Mutating a nanobody against a DUF3768 protein

The target is a DUF3768 domain-containing protein from Agrobacterium vitis, or possibly one domain of it.

Target sequence: METVPLPHGEAINFVNDCKRKSAKILGMELVYRRGGDLVLDNKNIVDFTMINYETRDWSSDADFLLRYLRDEGDHDALFVIVYE

Starting nanobody: DVQLVESGGGLVNPGGSLRLSCAASGRGVSFSGMGWFRQAPGKEREFVVAINPFGSTSDAVSLEGRFTISRDNAKNTVYLQINSLRPEDTAVYYCASARRITHRVLTGPEDFDYWGQGTLVTVSS

Predicted starting complex, target first:
């Protein structure tokens, strides 16, 4: 499933909700508004997917993403979060 | 943008060891995958070893485990430990950085977006 593009603060709230609900986060993409269109930032992609995902600590992926959003998240970007 | 600066190269005796450093700077470097490549005179650049943002490593099988990558995120620095040095290890060693954040292991030059200038390792004969 994918979110709508979320502002920085709502992206953080969504990731925290995923942790509380034990929903798995699969990745995140950044998009920017350009002349009324949304344009994907192909350089800043987070992809947590891998073969044999069943043994990984998915809550550590959520913690990684929260740290990324806090430390490197562009407040002018919108964030599309992919989750299960 | 990302800047990568290798250091620690030099002249070493066969059978010796050497530790190379790569200082990384720029936006997002602490979340990047990092790798080492080398290029001997007259040869193509070859993959040596890499570490993804989550600590998973991969290395070239032909190097028989003699090359180990490690990472210090507090210093934004990656290291290459080279053991049991041989004359064929003589090469310029390049540090590389991958912008894409992934759990997949990194294995080839197409996985990397930024490259350092290289540091020369010479193994005496």
């Amino acid at each position: 499933m994918e979110t709508v593009p979320l502002p920085h603060g709502e992206a953080i709230n969504f990731v925290n909700d995923c942790k509380r609900k034990s929903a798995k986060i699969l990745g995140m993409e950044l998009v920017y508004r350009r002349g009324g269109d949304l344009v994907l930032d192909n350089k800043n992609i987070v992809d947590f997917t891998m073969i044999n995902y069943e043994t990984r600590d998915w809550s550590s992926d959520a913690d990684f993403l929260l740290r990324y959003l806090r430390d490197e998240g562009d407040h002018d970007a919108l964030f599309v979060i992919v989750y299960e | 943008d990302v800047q990568l600066v290798e250091s620690g190269g030099g002249l070493v005796n066969p059978g010796g060891s050497l530790r190379l450093s790569c200082a990384a700077s720029g936006r997002g470097v602490s979340f990047s995958g990092m790798g080492w490549f080398r290029q001997a005179p007259g040869k193509e650049r070859e993959f040596v070893v890499a570490i993804n943002p989550f600590g998973s490593t991969s290395d070239a099988v032909s190097l028989e485990g003699r090359f180990t990558i490690s990472r210090d995120n507090a210093k934004n620095t990656v290291y290459l430990q080279i053991n049991s040095l041989r004359p064929e290890d003589t090469a310029v060693y390049y540090c590389a950085s991958a912008r894409r954040i992934t759990h997949r292991v990194l294995t080839g030059p197409e996985d990397f977006d930024y490259w350092g200038q290289g540091t020369l390792v010479t193994v005496s004969s």

The site has a helical part (D61, F64, R67, Y68, D71, E72) and a loop part (N42 to F48, M50, I51, R56). At the start, the nanobody's CDR1 and CDR2 loops mainly meet the helical part, while CDR3 runs along the target's loop. Numbering is sequential along each chain and follows no antibody scheme.

Every structure here is computed, and every effect rests on how a structure prediction model rates the interface, so nothing is measured. Each candidate is made from the running best and compared with it, and all mutations are in the binder.

1. What does G28S do in CDR1? The candidate is predicted to bind better and becomes the running best. Glycine's backbone hydrogen bond to target E72 gives way to serine resting against that residue. Binder R27 and R99 also gain hydrogen bonds to the target backbone at K43 and N42, respectively, so the benefit may be partly indirect.

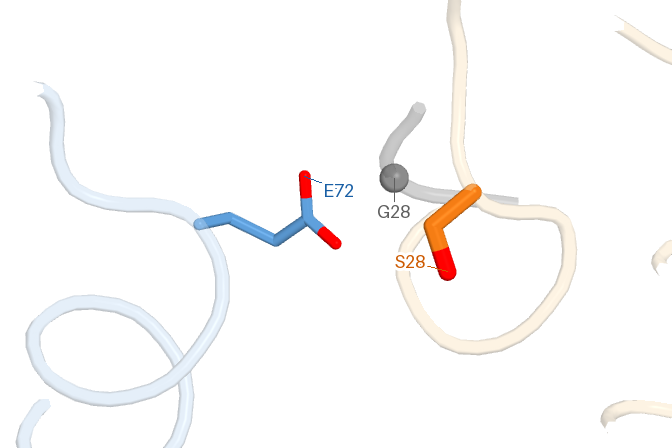
G28S beside target E72, with the old residue in gray, the new side chain in orange and the target in blue. Throughout, dashed lines are the polar contacts of just the one model drawn; the text goes by what most predictions agree on, which may be fewer bonds.

2. What happens with F54G in CDR2 and Y114R in CDR3? Computed binding goes down sharply. In the running best, F54 lies against target F48 and F64, while Y114 only grazes target N42 and K43. The candidate cannot be placed reliably on the target. Losing the ring at 54 is a plausible cause, though the mutations are not tested separately.

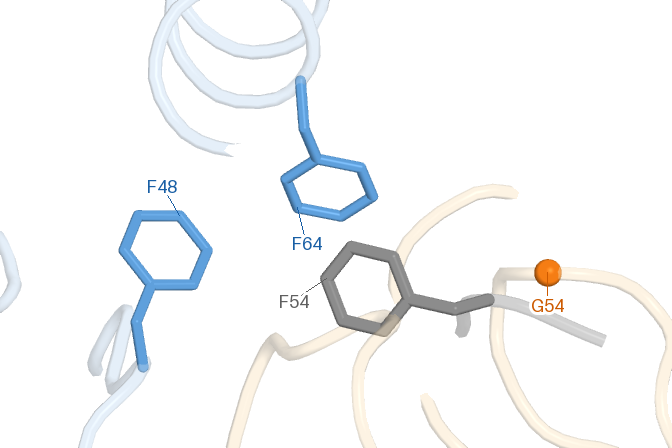
F54G with target F48 and F64.

3. How do F31A in CDR1 and P53D in CDR2 fare together? The pair is predicted to bind far worse, and its placement is uncertain. F31 normally spans target F64, R67, Y68, D71 and E72, and P53 touches F64. Alanine removes most of a broad side chain, and aspartate brings charge toward an aromatic surface, so either could be responsible.

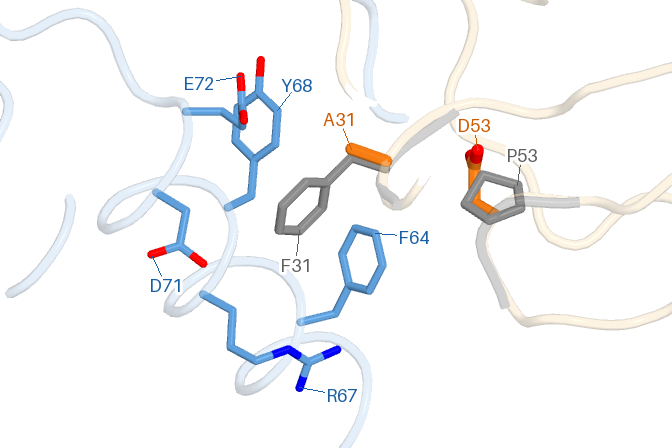
F31A and P53D laid onto the earlier pose, with target F64, R67, Y68, D71 and E72.

4. What is the effect of H103D in CDR3? Computed binding drops steeply, leaving no dependable model of the complex. Histidine sits against target F48, M50, R56 and D61, and hydrogen-bonds to R56 and D61. The shorter aspartate probably cannot fill that space, and its negative charge may repel D61.

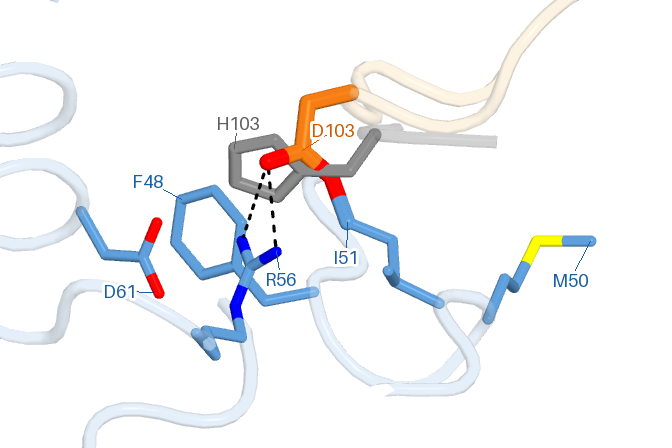
H103D among target F48, M50, I51, R56 and D61.

5. What about F31I with F54V? This candidate is predicted to bind far worse, with no trustworthy arrangement on the target. Both positions stay hydrophobic but give up the rings that cover the target's helix and F48. Greasiness alone seems insufficient at one or both.

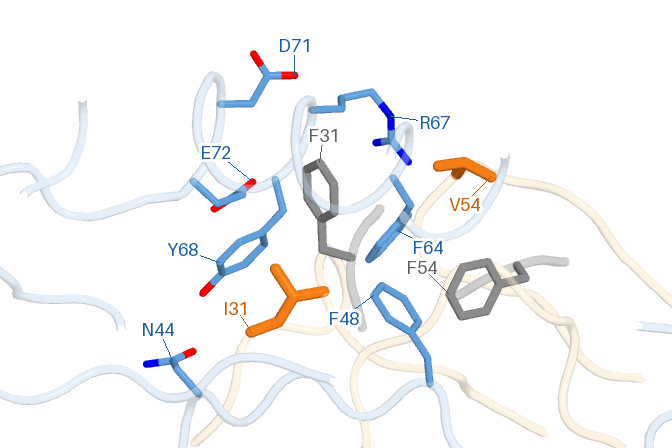
F31I and F54V with target residues including F48, F64 and Y68.

6. How does the binder respond to F54D plus I101K in CDR3? Computed binding goes far down, and the new contacts cannot be read with confidence. In the running best, I101 nestles against target V46, F64 and Y68 while its backbone pairs with I45 and D47. F54 covers the same hydrophobic patch, where burying either charge is likely to be costly.

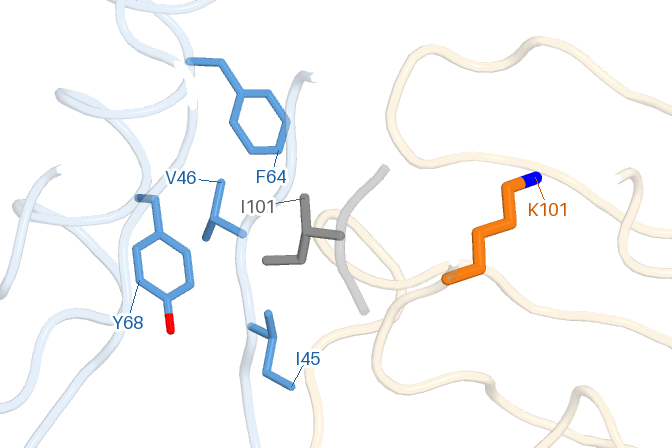
I101K laid onto the earlier pose, with target I45, V46, F64 and Y68.

7. What comes of pairing F31I with I101L? The result is predicted to bind far worse, and no convincing complex emerges. Both original side chains touch target F64 and Y68. Since the replacements are also hydrophobic, the loss suggests that shape matters around these rings.

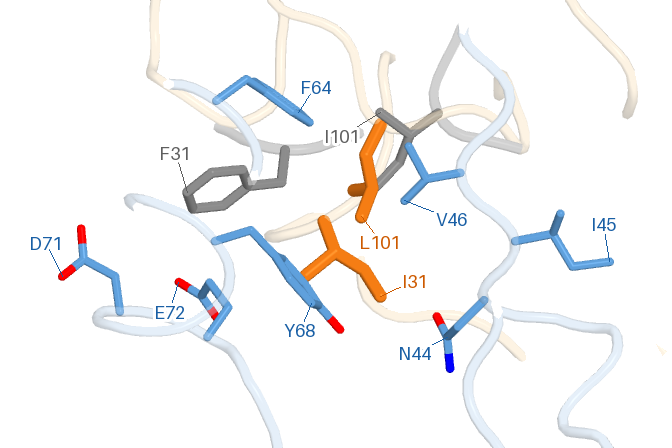
I101L and F31I with target residues including V46, F64, Y68 and E72.

8. What do R100I and G108S do in CDR3? Computed binding goes up, and both are carried forward. Position 100 gives up a salt bridge to target D47, but isoleucine still touches D47 and also reaches M50. Binder T102 and R104 settle against M50 too, while H103 loses its packing against target D61. Position 108 has no lasting contact before or after. Better coverage of the methionine may explain the gain, but neither mutation is isolated.

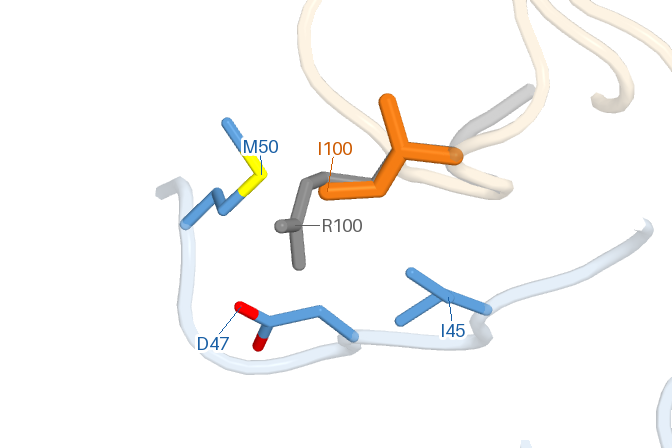
R100I with target I45, D47 and M50.

9. How does I101L fare alone? It is predicted to bind worse. Leucine keeps the backbone bonds to target I45 and D47 and the contacts with V46 and F64, but misses Y68. Binder I100 also leaves target M50, although T102 gains a hydrogen bond to the D47 backbone. Isoleucine's branching appears to fit this spot better.

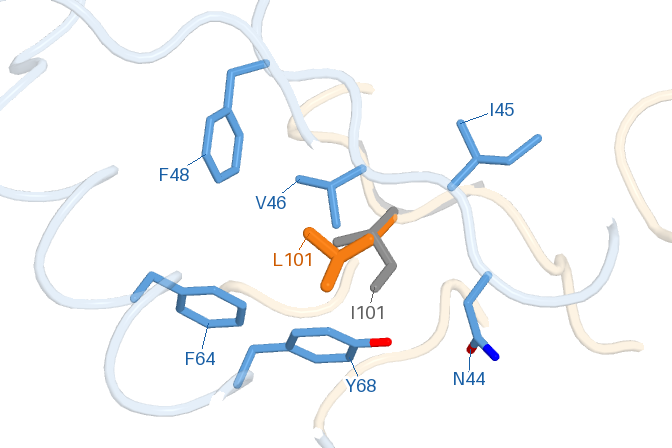
I101L with target N44, I45, V46, F48, F64 and Y68.

10. What does A98S do in CDR3? Computed binding stays about level, and the running best keeps alanine. Neither residue makes steady contact with the target. Nearby, binder T102 gains a hydrogen bond to the backbone of target D47 as I100 loses contact with D47, changes that may offset each other.

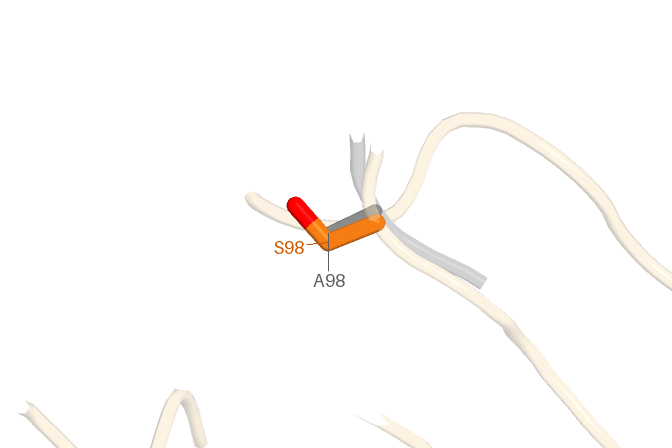
A98S, with no target residue close enough to draw.

11. What follows from R27K in CDR1? The candidate is predicted to bind better and takes over as the running best. Like arginine, lysine hydrogen-bonds to target N44 and the K43 backbone. Elsewhere, binder V2 meets K43 and binder R104 meets target I51, while F54 loses target F48. These contacts do not clearly explain the gain.

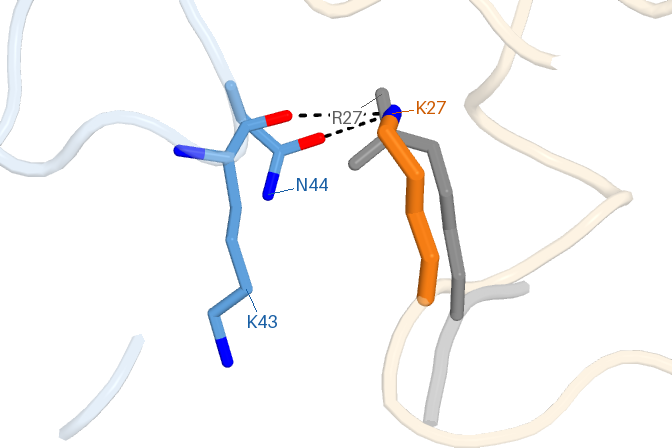
R27K with target K43 and N44.

12. How do F31L and F54P work out? Computed binding goes down a long way. Leucine retains target Y68 and E72 but loses F64, R67 and D71, while proline still touches F64. Binder H103 gains F64, but S28, R99 and T102 lose packing contacts. Reduced coverage of the helix is a likely cause, though proline may also distort CDR2.

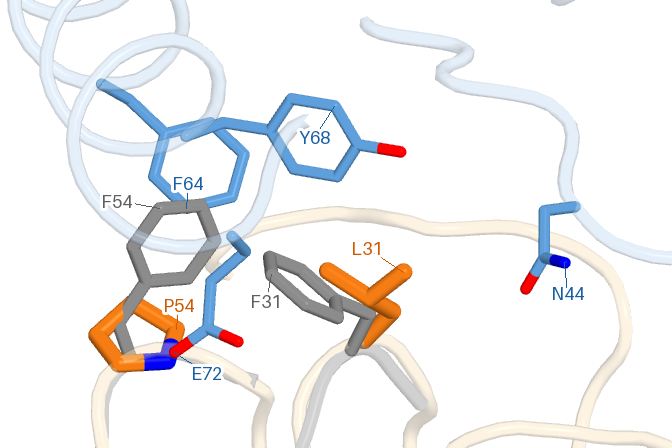
F31L and F54P with target N44, F64, Y68 and E72, the old binder laid onto the new pose.

13. What about F54Y with I100L? The combination is predicted to bind far worse. Tyrosine touches target F64 as phenylalanine does. I100, which in the current running best lies against target I45 and M50, becomes a leucine against D47 and M50, and its neighbor I101 loses target Y68. That loss may contribute, but the modest contact changes hardly account for so large a fall.

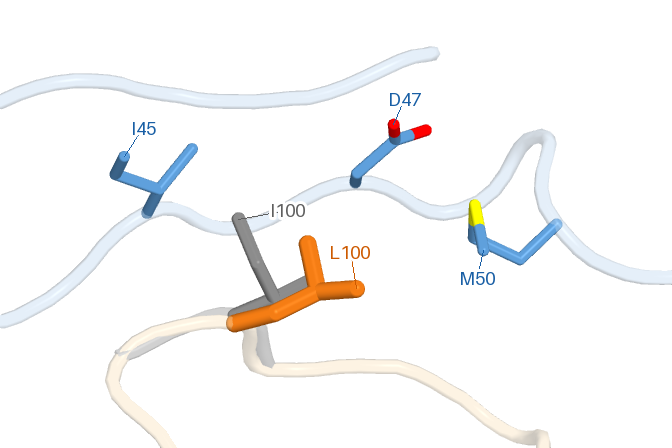
I100L with target I45, D47 and M50.

14. What happens when K27R accompanies H103K? Computed binding falls sharply. Histidine's hydrogen bonds to target R56 and D61 are replaced by a lysine salt bridge to D61, and its packing shifts from I51 and R56 to F48 and I51. The restored R27 merely brushes target N44 and E72, without K27's hydrogen bonds, and binder R99 loses its backbone pairing with target I45. The new salt bridge apparently cannot repay the combined losses.

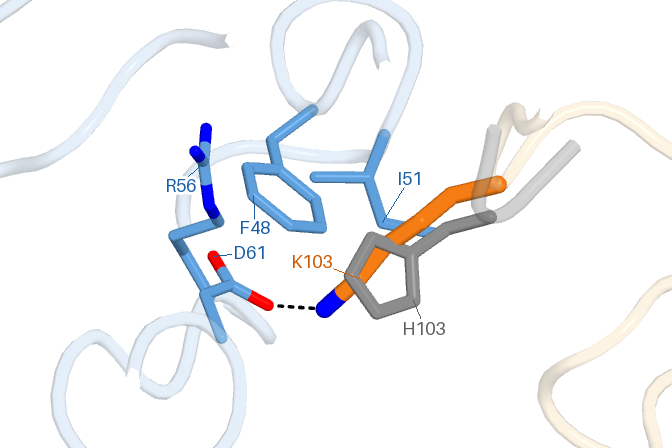
H103K with target F48, I51, R56 and D61.

15. How does I101T compare? It is predicted to bind far worse. Threonine preserves the backbone bonds and the contacts with target V46 and F64, but no longer reaches N44 or Y68. Although branched like isoleucine, it is smaller and polar, which probably suits this largely hydrophobic spot poorly.

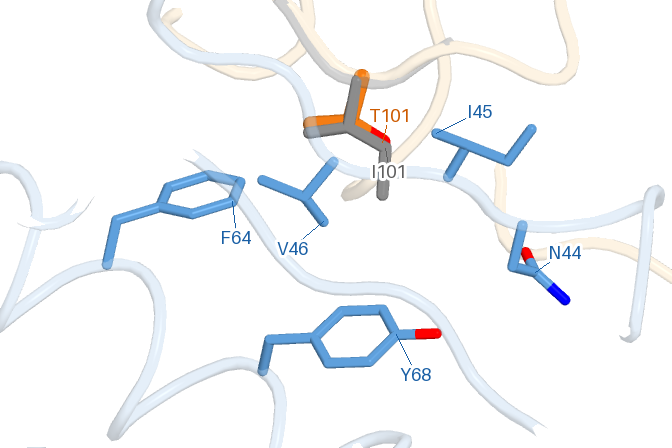
I101T with target N44, I45, V46, F64 and Y68.

16. What do F54W and Y114F do together? Computed binding goes up, and both join the running best. Tryptophan keeps target F64 and recovers F48. At 114, a hydrogen bond to the backbone of target N42 is exchanged for packing against K43. The larger ring at 54 may bridge the target's phenylalanines better, but the credit cannot be divided.

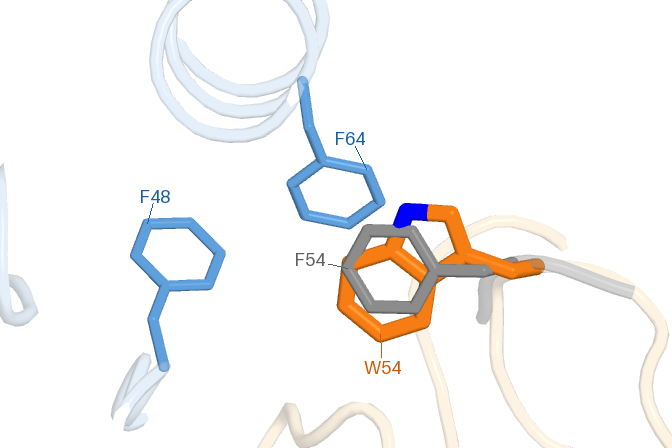
F54W with target F48 and F64.

17. What is the effect of R99N in CDR3? The candidate is predicted to bind worse, so arginine stays. Asparagine keeps the backbone pairing with target I45, still touches N42 and K43, and adds a hydrogen bond to the N42 backbone, but loses packing against I45. Binder V2 also loses target K43, and K27 and I101 lose target N44. Arginine's length may help seat the binder along this loop.

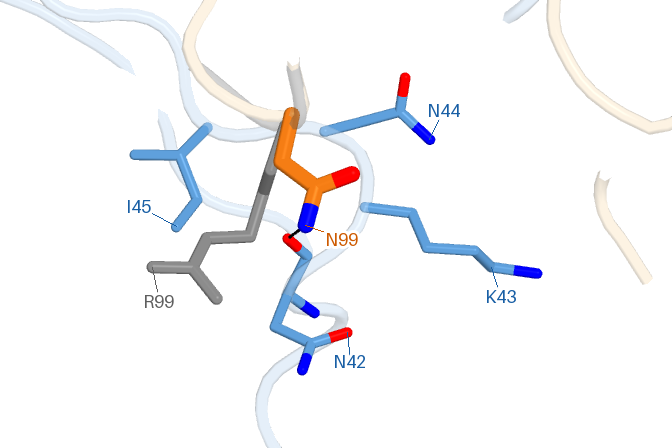
R99N with target N42, K43, N44 and I45.

The overall best is candidate 16, which carries R27K, G28S, F54W, R100I, G108S and Y114F and is predicted to bind far better than the start.

Final nanobody: DVQLVESGGGLVNPGGSLRLSCAASGKSVSFSGMGWFRQAPGKEREFVVAINPWGSTSDAVSLEGRFTISRDNAKNTVYLQINSLRPEDTAVYYCASARIITHRVLTSPEDFDFWGQGTLVTVSS

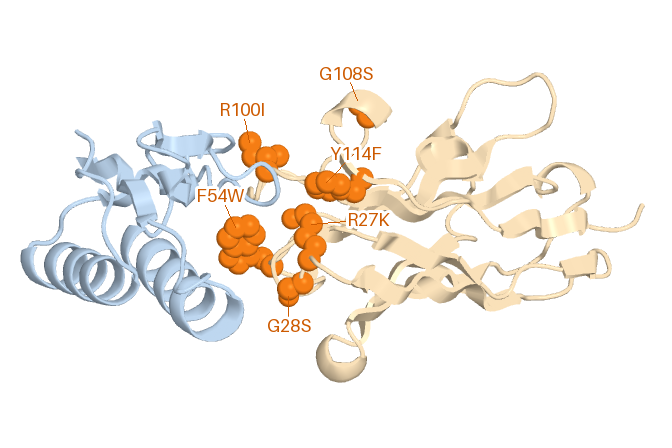
The final complex, with the target in pale blue, the binder in pale orange and side chains that differ from the start as orange spheres.

For this target, the predictions favor a CDR3 whose backbone pairs with target I45 and D47, with isoleucine at 101 reaching V46, F64 and Y68, and histidine at 103 hydrogen-bonding to R56 and D61. Around these, they favor arginine at 99 and lysine at 27 along the target's loop, and serine at 28 beside target E72.

On the less direct evidence of paired mutations, they also favor phenylalanine at 31 across the target's helix, tryptophan at 54 over F48 and F64, isoleucine at 100 by M50, and phenylalanine at 114 by K43. They argue against shrinking the aromatic side chains at 31 and 54, bringing charge to the patch around target F64, or putting aspartate or lysine at 103. Even a mild swap needs care, since leucine at 101 is enough to lower computed binding.